Q: The target is an OsmC family protein: MKARVSWDQDLTFTGTTDSGYKTVMDGSGKAVSPMESVLLAVGARSSIDVVDILKKGRFNIDACNCELEAERAEEPPRVFTKIHAHYTVSGEGISEKALARSVQLSAEKYCSVMLMLTGNVEITTSYTLV

The starting binder is: SNEAEMEAEMRPHIETMVKEIVEEIGVTSDADVEWIVDMIIVKYAETEEEERIAERLARRFIKEFLQ

Backbone model:
């Protein structure tokens, strides 16, 4: 896997992946920050698991939304110390236990982003079945 | 026993679903086996006893379908 991050101007950067997709990040509040991008990657990568597990389990999913909250160290380099992911999922026939297991399986076994952070960042999860 | 009755009820459903998943995604590693087992547990197990039965049946059927 390869990618490139190119300086545009000021504190604005363009990332490009081998697949040719691009994203813009900014350190001064003009676009999503690099730290915000890491936080969003946690939610997105884990939500892929939750959706995939439920679909392969033959449940019908209508929606999956992940709300993320993070704490950062007070001192520089102000790393993430805690990230909480709350999943709100809807769909016919989804049991609470199936959703709970899907979230647990992502956080403990399948979500590469969460597993990379675990040990340095306290990661917690919760869910609501609508 | 009660476990034997639960297993008999679960067996045909798990066999069918394991076959479908194996055909859909294939199995090329131990990680694929574990993923399929997790899917079967998510779908069919509500209790710890059902989880043990579901896992046992899933592993058995995966082995049978790959041979």
């Amino acid at each position: 896997m390869k990618a490139r991050v190119s300086w545009d101007q000021d504190l604005t950067f363009t990332g490009t992946t081998d697949s040719g997709y691009k994203t813009v990040m900014d350190g001064s509040g003009k676009a999503v920050s690099p730290m915000e991008s890491v936080l969003l990657a946690v939610g997105a990568r884990s939500s892929i698991d939750v959706v995939d597990i439920l679909k392969k389990g033959r449940f019908n999913i209508d929606a999956c939304n992940c709300e993320l909250e993070a704490e950062r160290a007070e001192e520089p380099p102000r790393v993430f110390t805690k990230i909480h992911a709350h999943y709100t999922v809807s769909g016919e026939g989804i049991s609470e236990k199936a959703l709970a297991r899907s979230v647990q399986l992502s956080a403990e076994k399948y979500c590469s982003v969460m597993l990379m952070l675990t040990g340095n960042v306290e990661i917690t999860t919760s869910y609501t079945l609508v | 026993s009660n476990e034997a009755e639960m297993e008999a009820e679960m067996r045909p459903h798990i066999e069918t679903m394991v076959k479908e998943i194996v055909e859909e995604i294939g199995v090329t590693s131990d990680a694929d086996v574990e993923w399929i087992v997790d899917m079967i547990i998510v779908k069919y197990a509500e209790t710890e006893e059902e989880e043990r039965i579901a896992e046992r049946l899933a592993r058995r059927f995966i082995k049978e379908f790959l041979q």

Every structure and binding effect discussed here is computed, not measured.

Binder E20, in helix 1, only grazes target R58. Does E20->D give the target a stronger partner?

A: No, a roughly equivalent one is predicted, so the start remains the incumbent. The shorter aspartate keeps the charge and the marginal contact, which probably explains it.

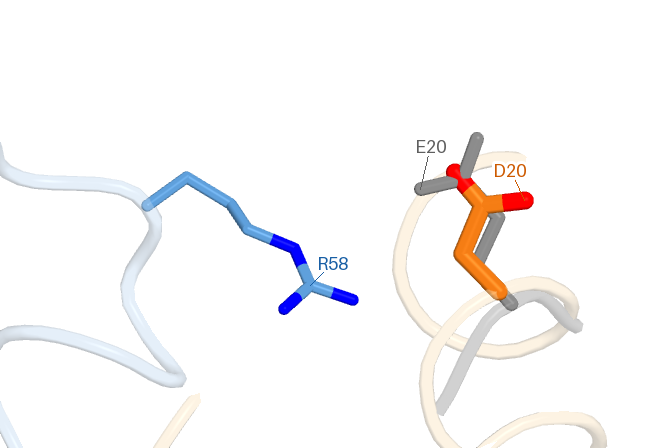
E20->D near target R58, with the old side chain gray, the new one orange and target residues blue. Only one of the repeated predictions is pictured each time, with dashes for its possible hydrogen bonds; the text goes by what most predictions agree on, which may be fewer bonds.

Q: The backbone of binder loop residue A45 hydrogen-bonds to target R101. What's the verdict on A45->G?

A: Favourable: predicted binding improves, and this mutant becomes the incumbent. Glycine keeps that bond, while binder E46 gains one to target S95, perhaps because the loop settles differently.

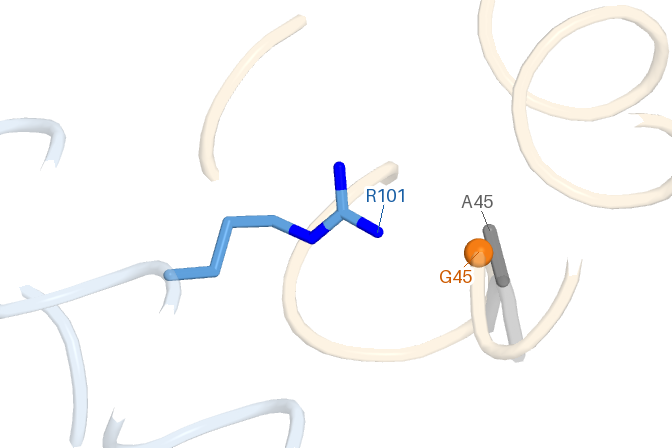
A45->G beside target R101.

Q: In helix 2, binder I41 touches target R101 and binder K43 touches target F59. E51, in helix 3, forms a salt bridge with that same arginine. How would I41->E + K43->A + E51->W fare?

A: Likely worse than the incumbent. No reliable bound arrangement emerges, and the blame cannot be divided among the mutations.

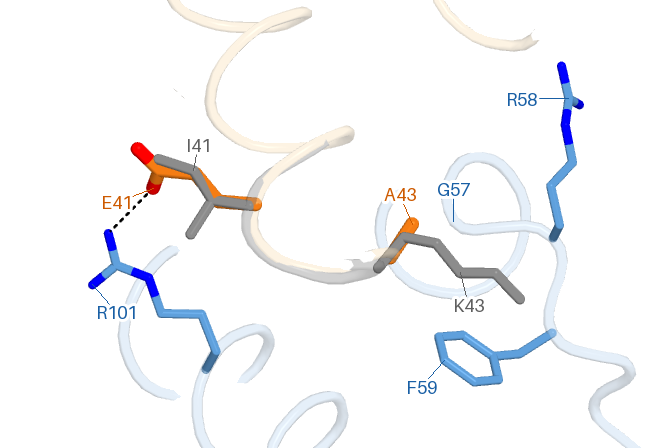
K43->A + I41->E with target G57, R58, F59 and R101.

Q: Binder D38, in helix 2, lies against target L105 and Y110, pairs with K109 and hydrogen-bonds to Y110. Does D38->S make a stronger partner?

A: No, a far weaker one is predicted, with no dependable placement on the target. Serine presumably lacks the charge and reach to hold this patch.

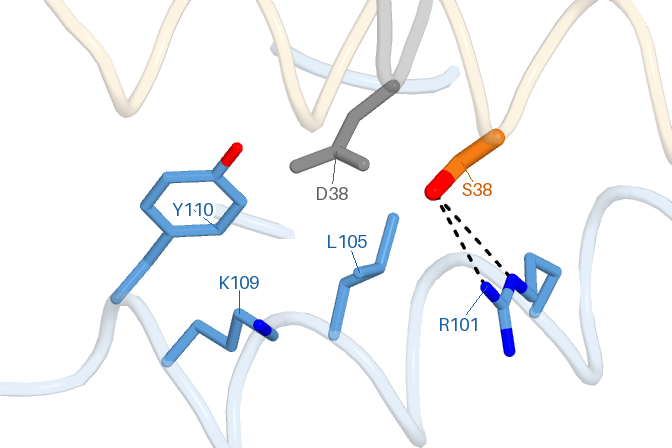
D38->S with target L105, K109 and Y110.

Q: Binder M17, in helix 1, rests against target G57 and R58. What's the verdict on M17->L?

A: Very favourable: modelled binding improves greatly, giving a new incumbent. Leucine keeps only the R58 contact, but binder K43 now hydrogen-bonds to the target's G57 backbone, and the binder's I41 backbone to target R101. Some helix 2 packing is lost, so leucine may help by reseating the binder.

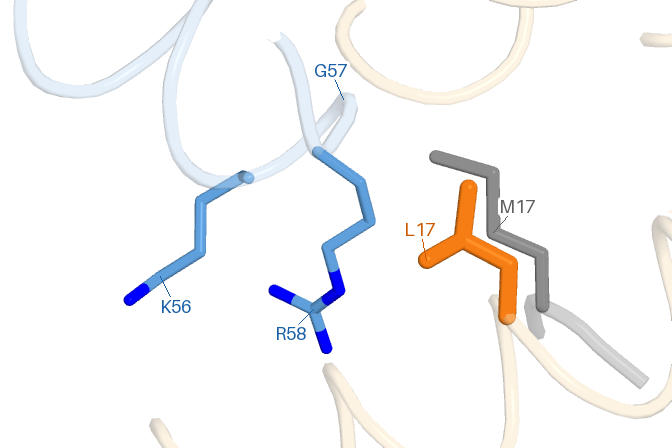
M17->L beside target K56, G57 and R58.

Q: Binder M39, in helix 2, touches target K56, while binder E51 lies against target R101 and pairs with its charge. Were the binder to carry M39->Q + E51->W, how would it fare?

A: Likely far worse than the incumbent. Glutamine touches target I53 and K56, and tryptophan still meets R101, but without a salt bridge. The backbone bonds from binder I41 and G45 to that arginine also vanish. A loosened hold there is a plausible cause, though neither mutation is isolated.

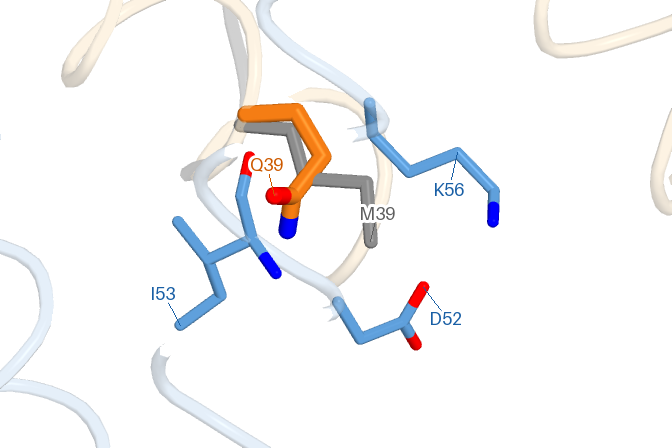
M39->Q with target D52, I53 and K56.

Q: Binder I21, in helix 1, contacts target K56, and binder W35, in helix 2, contacts target I53 and Y110. Could you check whether I21->L + W35->Y makes a stronger partner?

A: Yes, a stronger one is predicted, and both mutations carry forward. Leucine still meets target K56, which binder I25 now reaches too. Tyrosine stays against target Y110 and hydrogen-bonds to target D52. A ring bearing a hydroxyl may suit this partly polar patch, although leucine could share the credit.

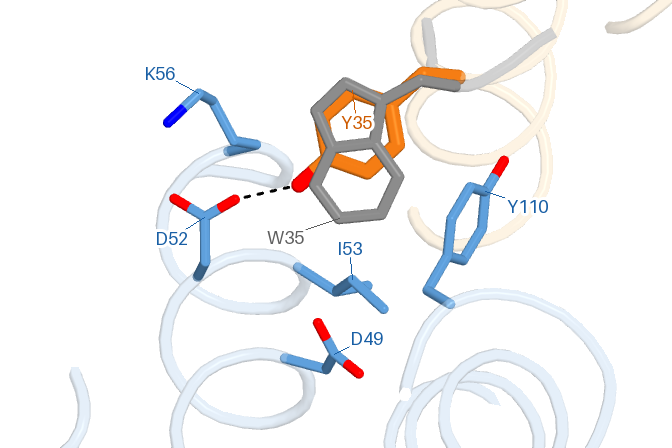
W35->Y with target D52, I53, K56 and Y110.

Q: Binder D38 still engages target L105, K109 and Y110. What's the verdict on D38->A?

A: Unfavourable, with weaker predicted binding. Alanine reaches only L105, so the missing salt bridge and hydrogen bond are the likely cost.

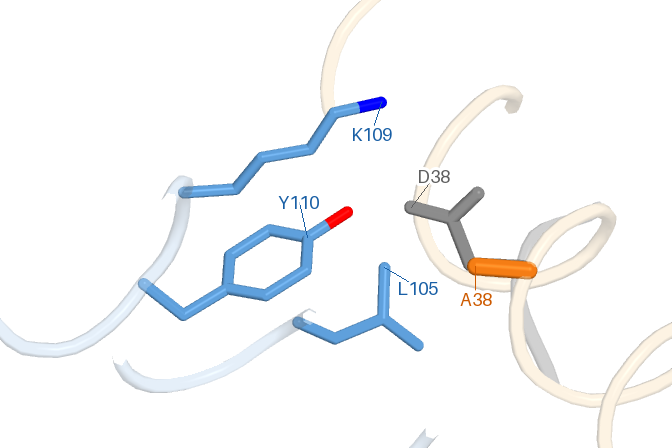
D38->A with target L105, K109 and Y110.

Q: Binder K43 lies along target G57 and F59 and hydrogen-bonds to the G57 backbone. How would K43->E fare?

A: Likely far worse than the incumbent. Glutamate still touches G57 but loses F59 and the hydrogen bond. A carboxylate cannot donate to a backbone carbonyl, which suggests this target loop wants a donor.

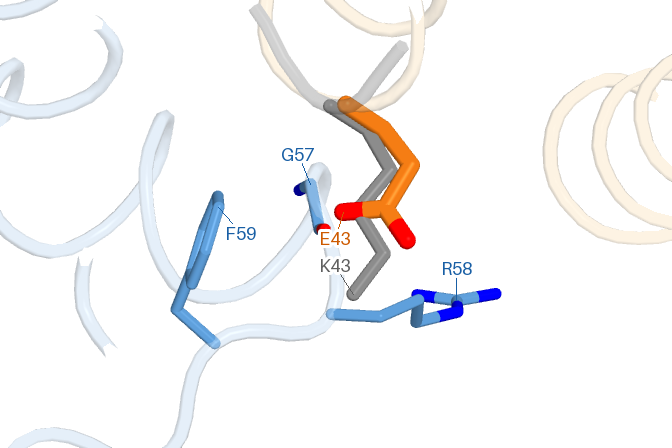
K43->E beside target G57, R58 and F59.

Q: With binder K43 on that loop and binder E51 paired with target R101, does K43->L + E51->R give a stronger partner?

A: No, a much weaker one is expected. Leucine touches target G57 and F59 without the hydrogen bond, and arginine finds no lasting contact, perhaps repelled by R101. Either loss could matter, and a new salt bridge from binder E46 to target K97 does not compensate.

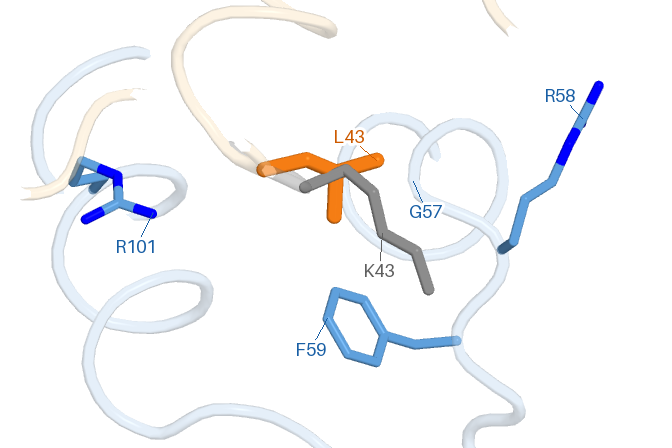
K43->L with target G57, R58, F59 and R101.

Q: Binder E20 now forms a salt bridge with target R58, binder I25 touches target K56, and the binder's G45 backbone bonds to target R101. What's the verdict on E20->Y + I25->V + G45->Y?

A: Very unfavourable, with far weaker computed binding. The modelled complex is too uncertain for its contacts to explain why.

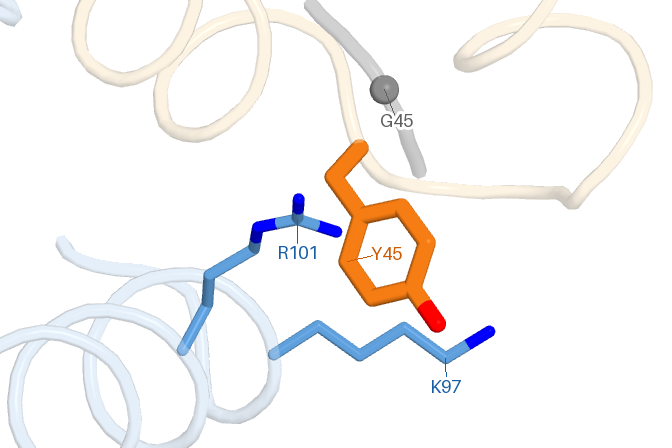
G45->Y near target K97 and R101.

Q: Binder loop residue E46 hydrogen-bonds to target S95 and, through its backbone, to target K97. How would E46->K fare?

A: Likely worse than the incumbent. The backbone bond survives and the S95 bond goes. Placing a positive charge near target K97 may be the greater problem.

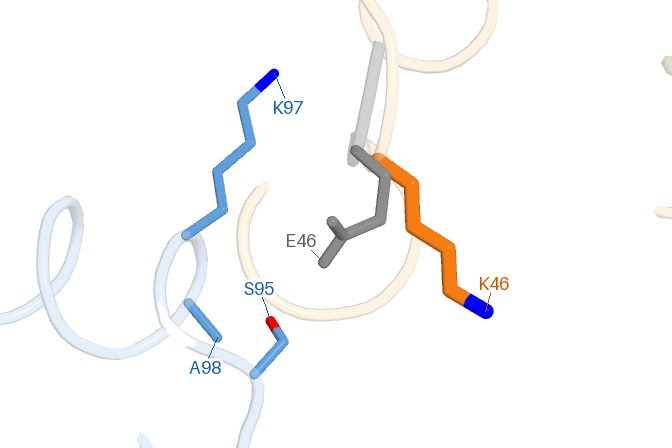
E46->K with target S95, K97 and A98.

Q: Binder L17 and L21 rest against target R58 and K56, respectively. Does L17->I + L21->M make a stronger partner?

A: No, a far weaker one is predicted. Methionine keeps the K56 contact, but isoleucine scarcely reaches R58, and binder K43 loses its bond to target G57. That bond first appeared with L17, so leucine's shape may matter, though methionine could contribute to the drop.

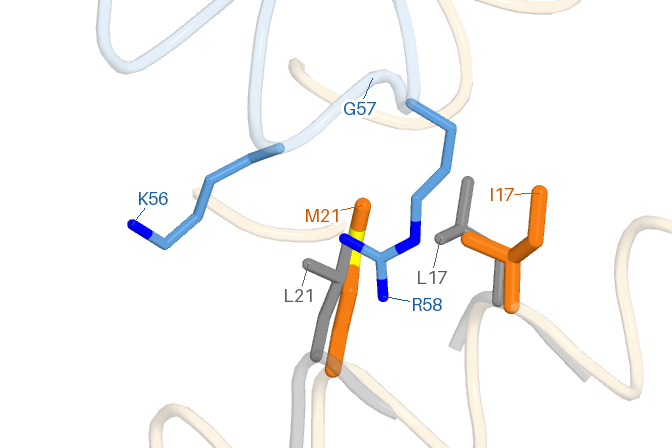
L17->I + L21->M beside target K56, G57 and R58.

Q: Binder K19, in helix 1, has no persistent target contact. Binder M39 touches target I53 and K56, and binder E46 bonds to target S95 and K97. What's the verdict on K19->R + M39->I + E46->D?

A: Favourable: predicted binding improves, making this the incumbent. Arginine likewise stays free of lasting contacts, isoleucine retains only target K56, and aspartate retains only the backbone bond to target K97. Binder Y35 gains contact with target I53. These shifts do not clearly explain the gain, but the S95 bond appears dispensable.

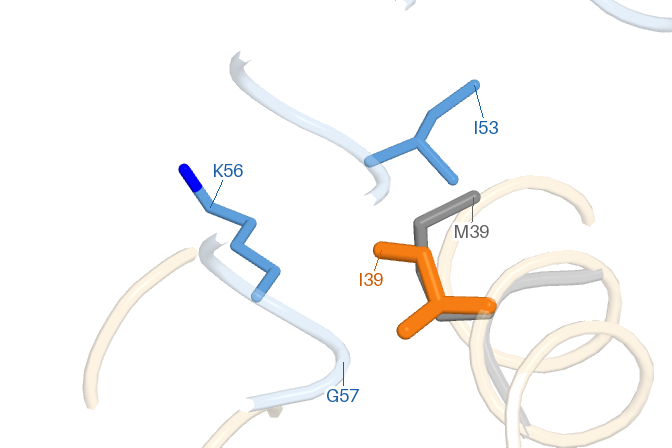
M39->I with target I53, K56 and G57.

Q: Binder E20 pairs with target R58, binder I39 touches target K56, and binder K43 holds target G57 and F59. How would E20->I + I39->H + K43->R fare?

A: Likely far worse than the incumbent. Arginine preserves the G57 bond and F59 contact, and histidine meets target I53 and K56. However, target R58 loses both its salt bridge to position 20 and its contact with binder L17. That may be the cost, though no mutation can be singled out.

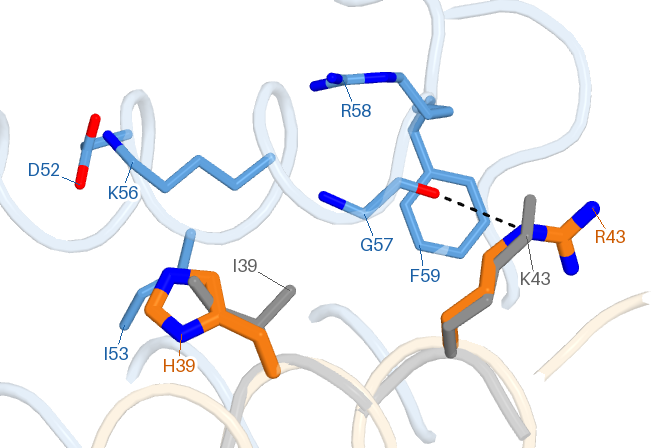
I39->H + K43->R with target I53, K56, G57 and F59.

Q: Binder D38 retains its contacts with target L105, K109 and Y110. Does D38->I give a stronger partner?

A: No, a weaker one is expected. Isoleucine touches the same residues but forms neither the salt bridge nor the hydrogen bond, suggesting that nonpolar contact cannot replace them.

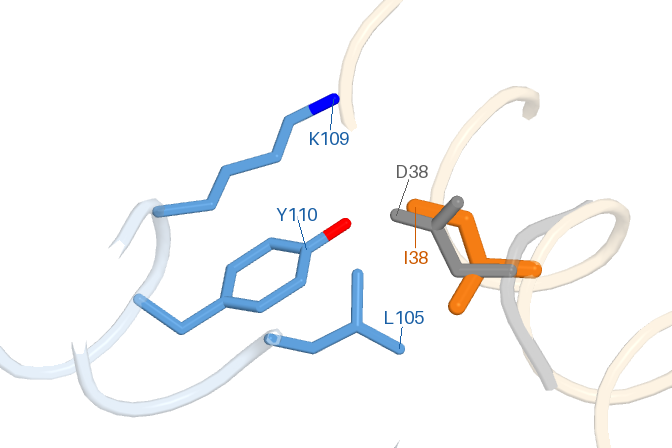
D38->I with target L105, K109 and Y110.

Q: Binder G45 bonds through its backbone to target R101. What's the verdict on G45->L?

A: Neutral. Predicted binding is about unchanged, and the incumbent stays. Leucine lies against target K97 and R101, and its backbone bond switches to K97, while binder V42 loses target I53. The gains and losses may cancel.

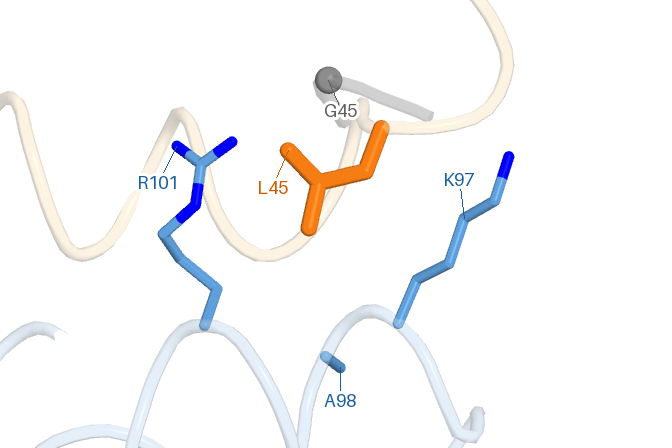
G45->L with target K97, A98 and R101.

Q: Which design ranks best overall?

A: The one carrying M17->L + K19->R + I21->L + W35->Y + M39->I + A45->G + E46->D. It has a confidently modelled interface and is predicted to bind far better than the start.

Its sequence is: SNEAEMEAEMRPHIETLVRELVEEIGVTSDADVEYIVDIIIVKYGDTEEEERIAERLARRFIKEFLQ

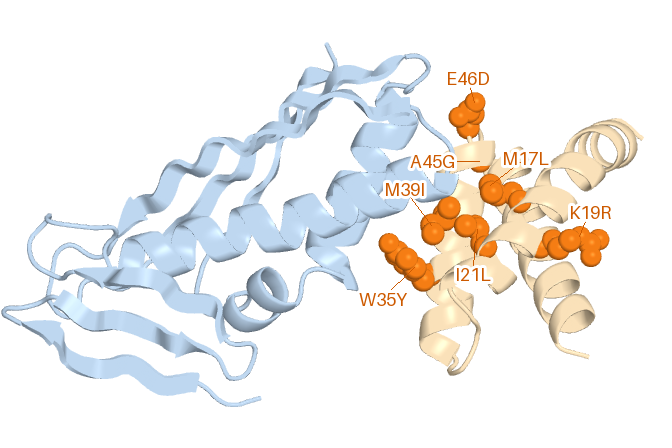
The whole final complex, with the target pale blue, the binder pale orange and side chains that differ from the start as orange spheres.

Q: What does this target want from a binder?

A: The predictions favour acidic groups facing its basic residues: binder D38 at target K109 and Y110, binder E20 and E24 at target R58, and binder E51 at target R101. They also favour lysine at binder position 43, donating a hydrogen bond to the target's G57 backbone.

Around these, they favour aliphatic side chains: binder L17 against target R58, binder L21, I25 and I39 around target K56, and binder V42 against target I53 and A98. Binder Y35 adds an aromatic ring and a bond to target D52. In the binder's loop, glycine or leucine serves at 45, and an acid suits 46.

They disfavour removing the carboxylate at binder position 38 or reversing the charge at 43 or 46. Replacing binder E51 or L17, or removing the charge at 20, also looks risky, although those setbacks come from combined mutations.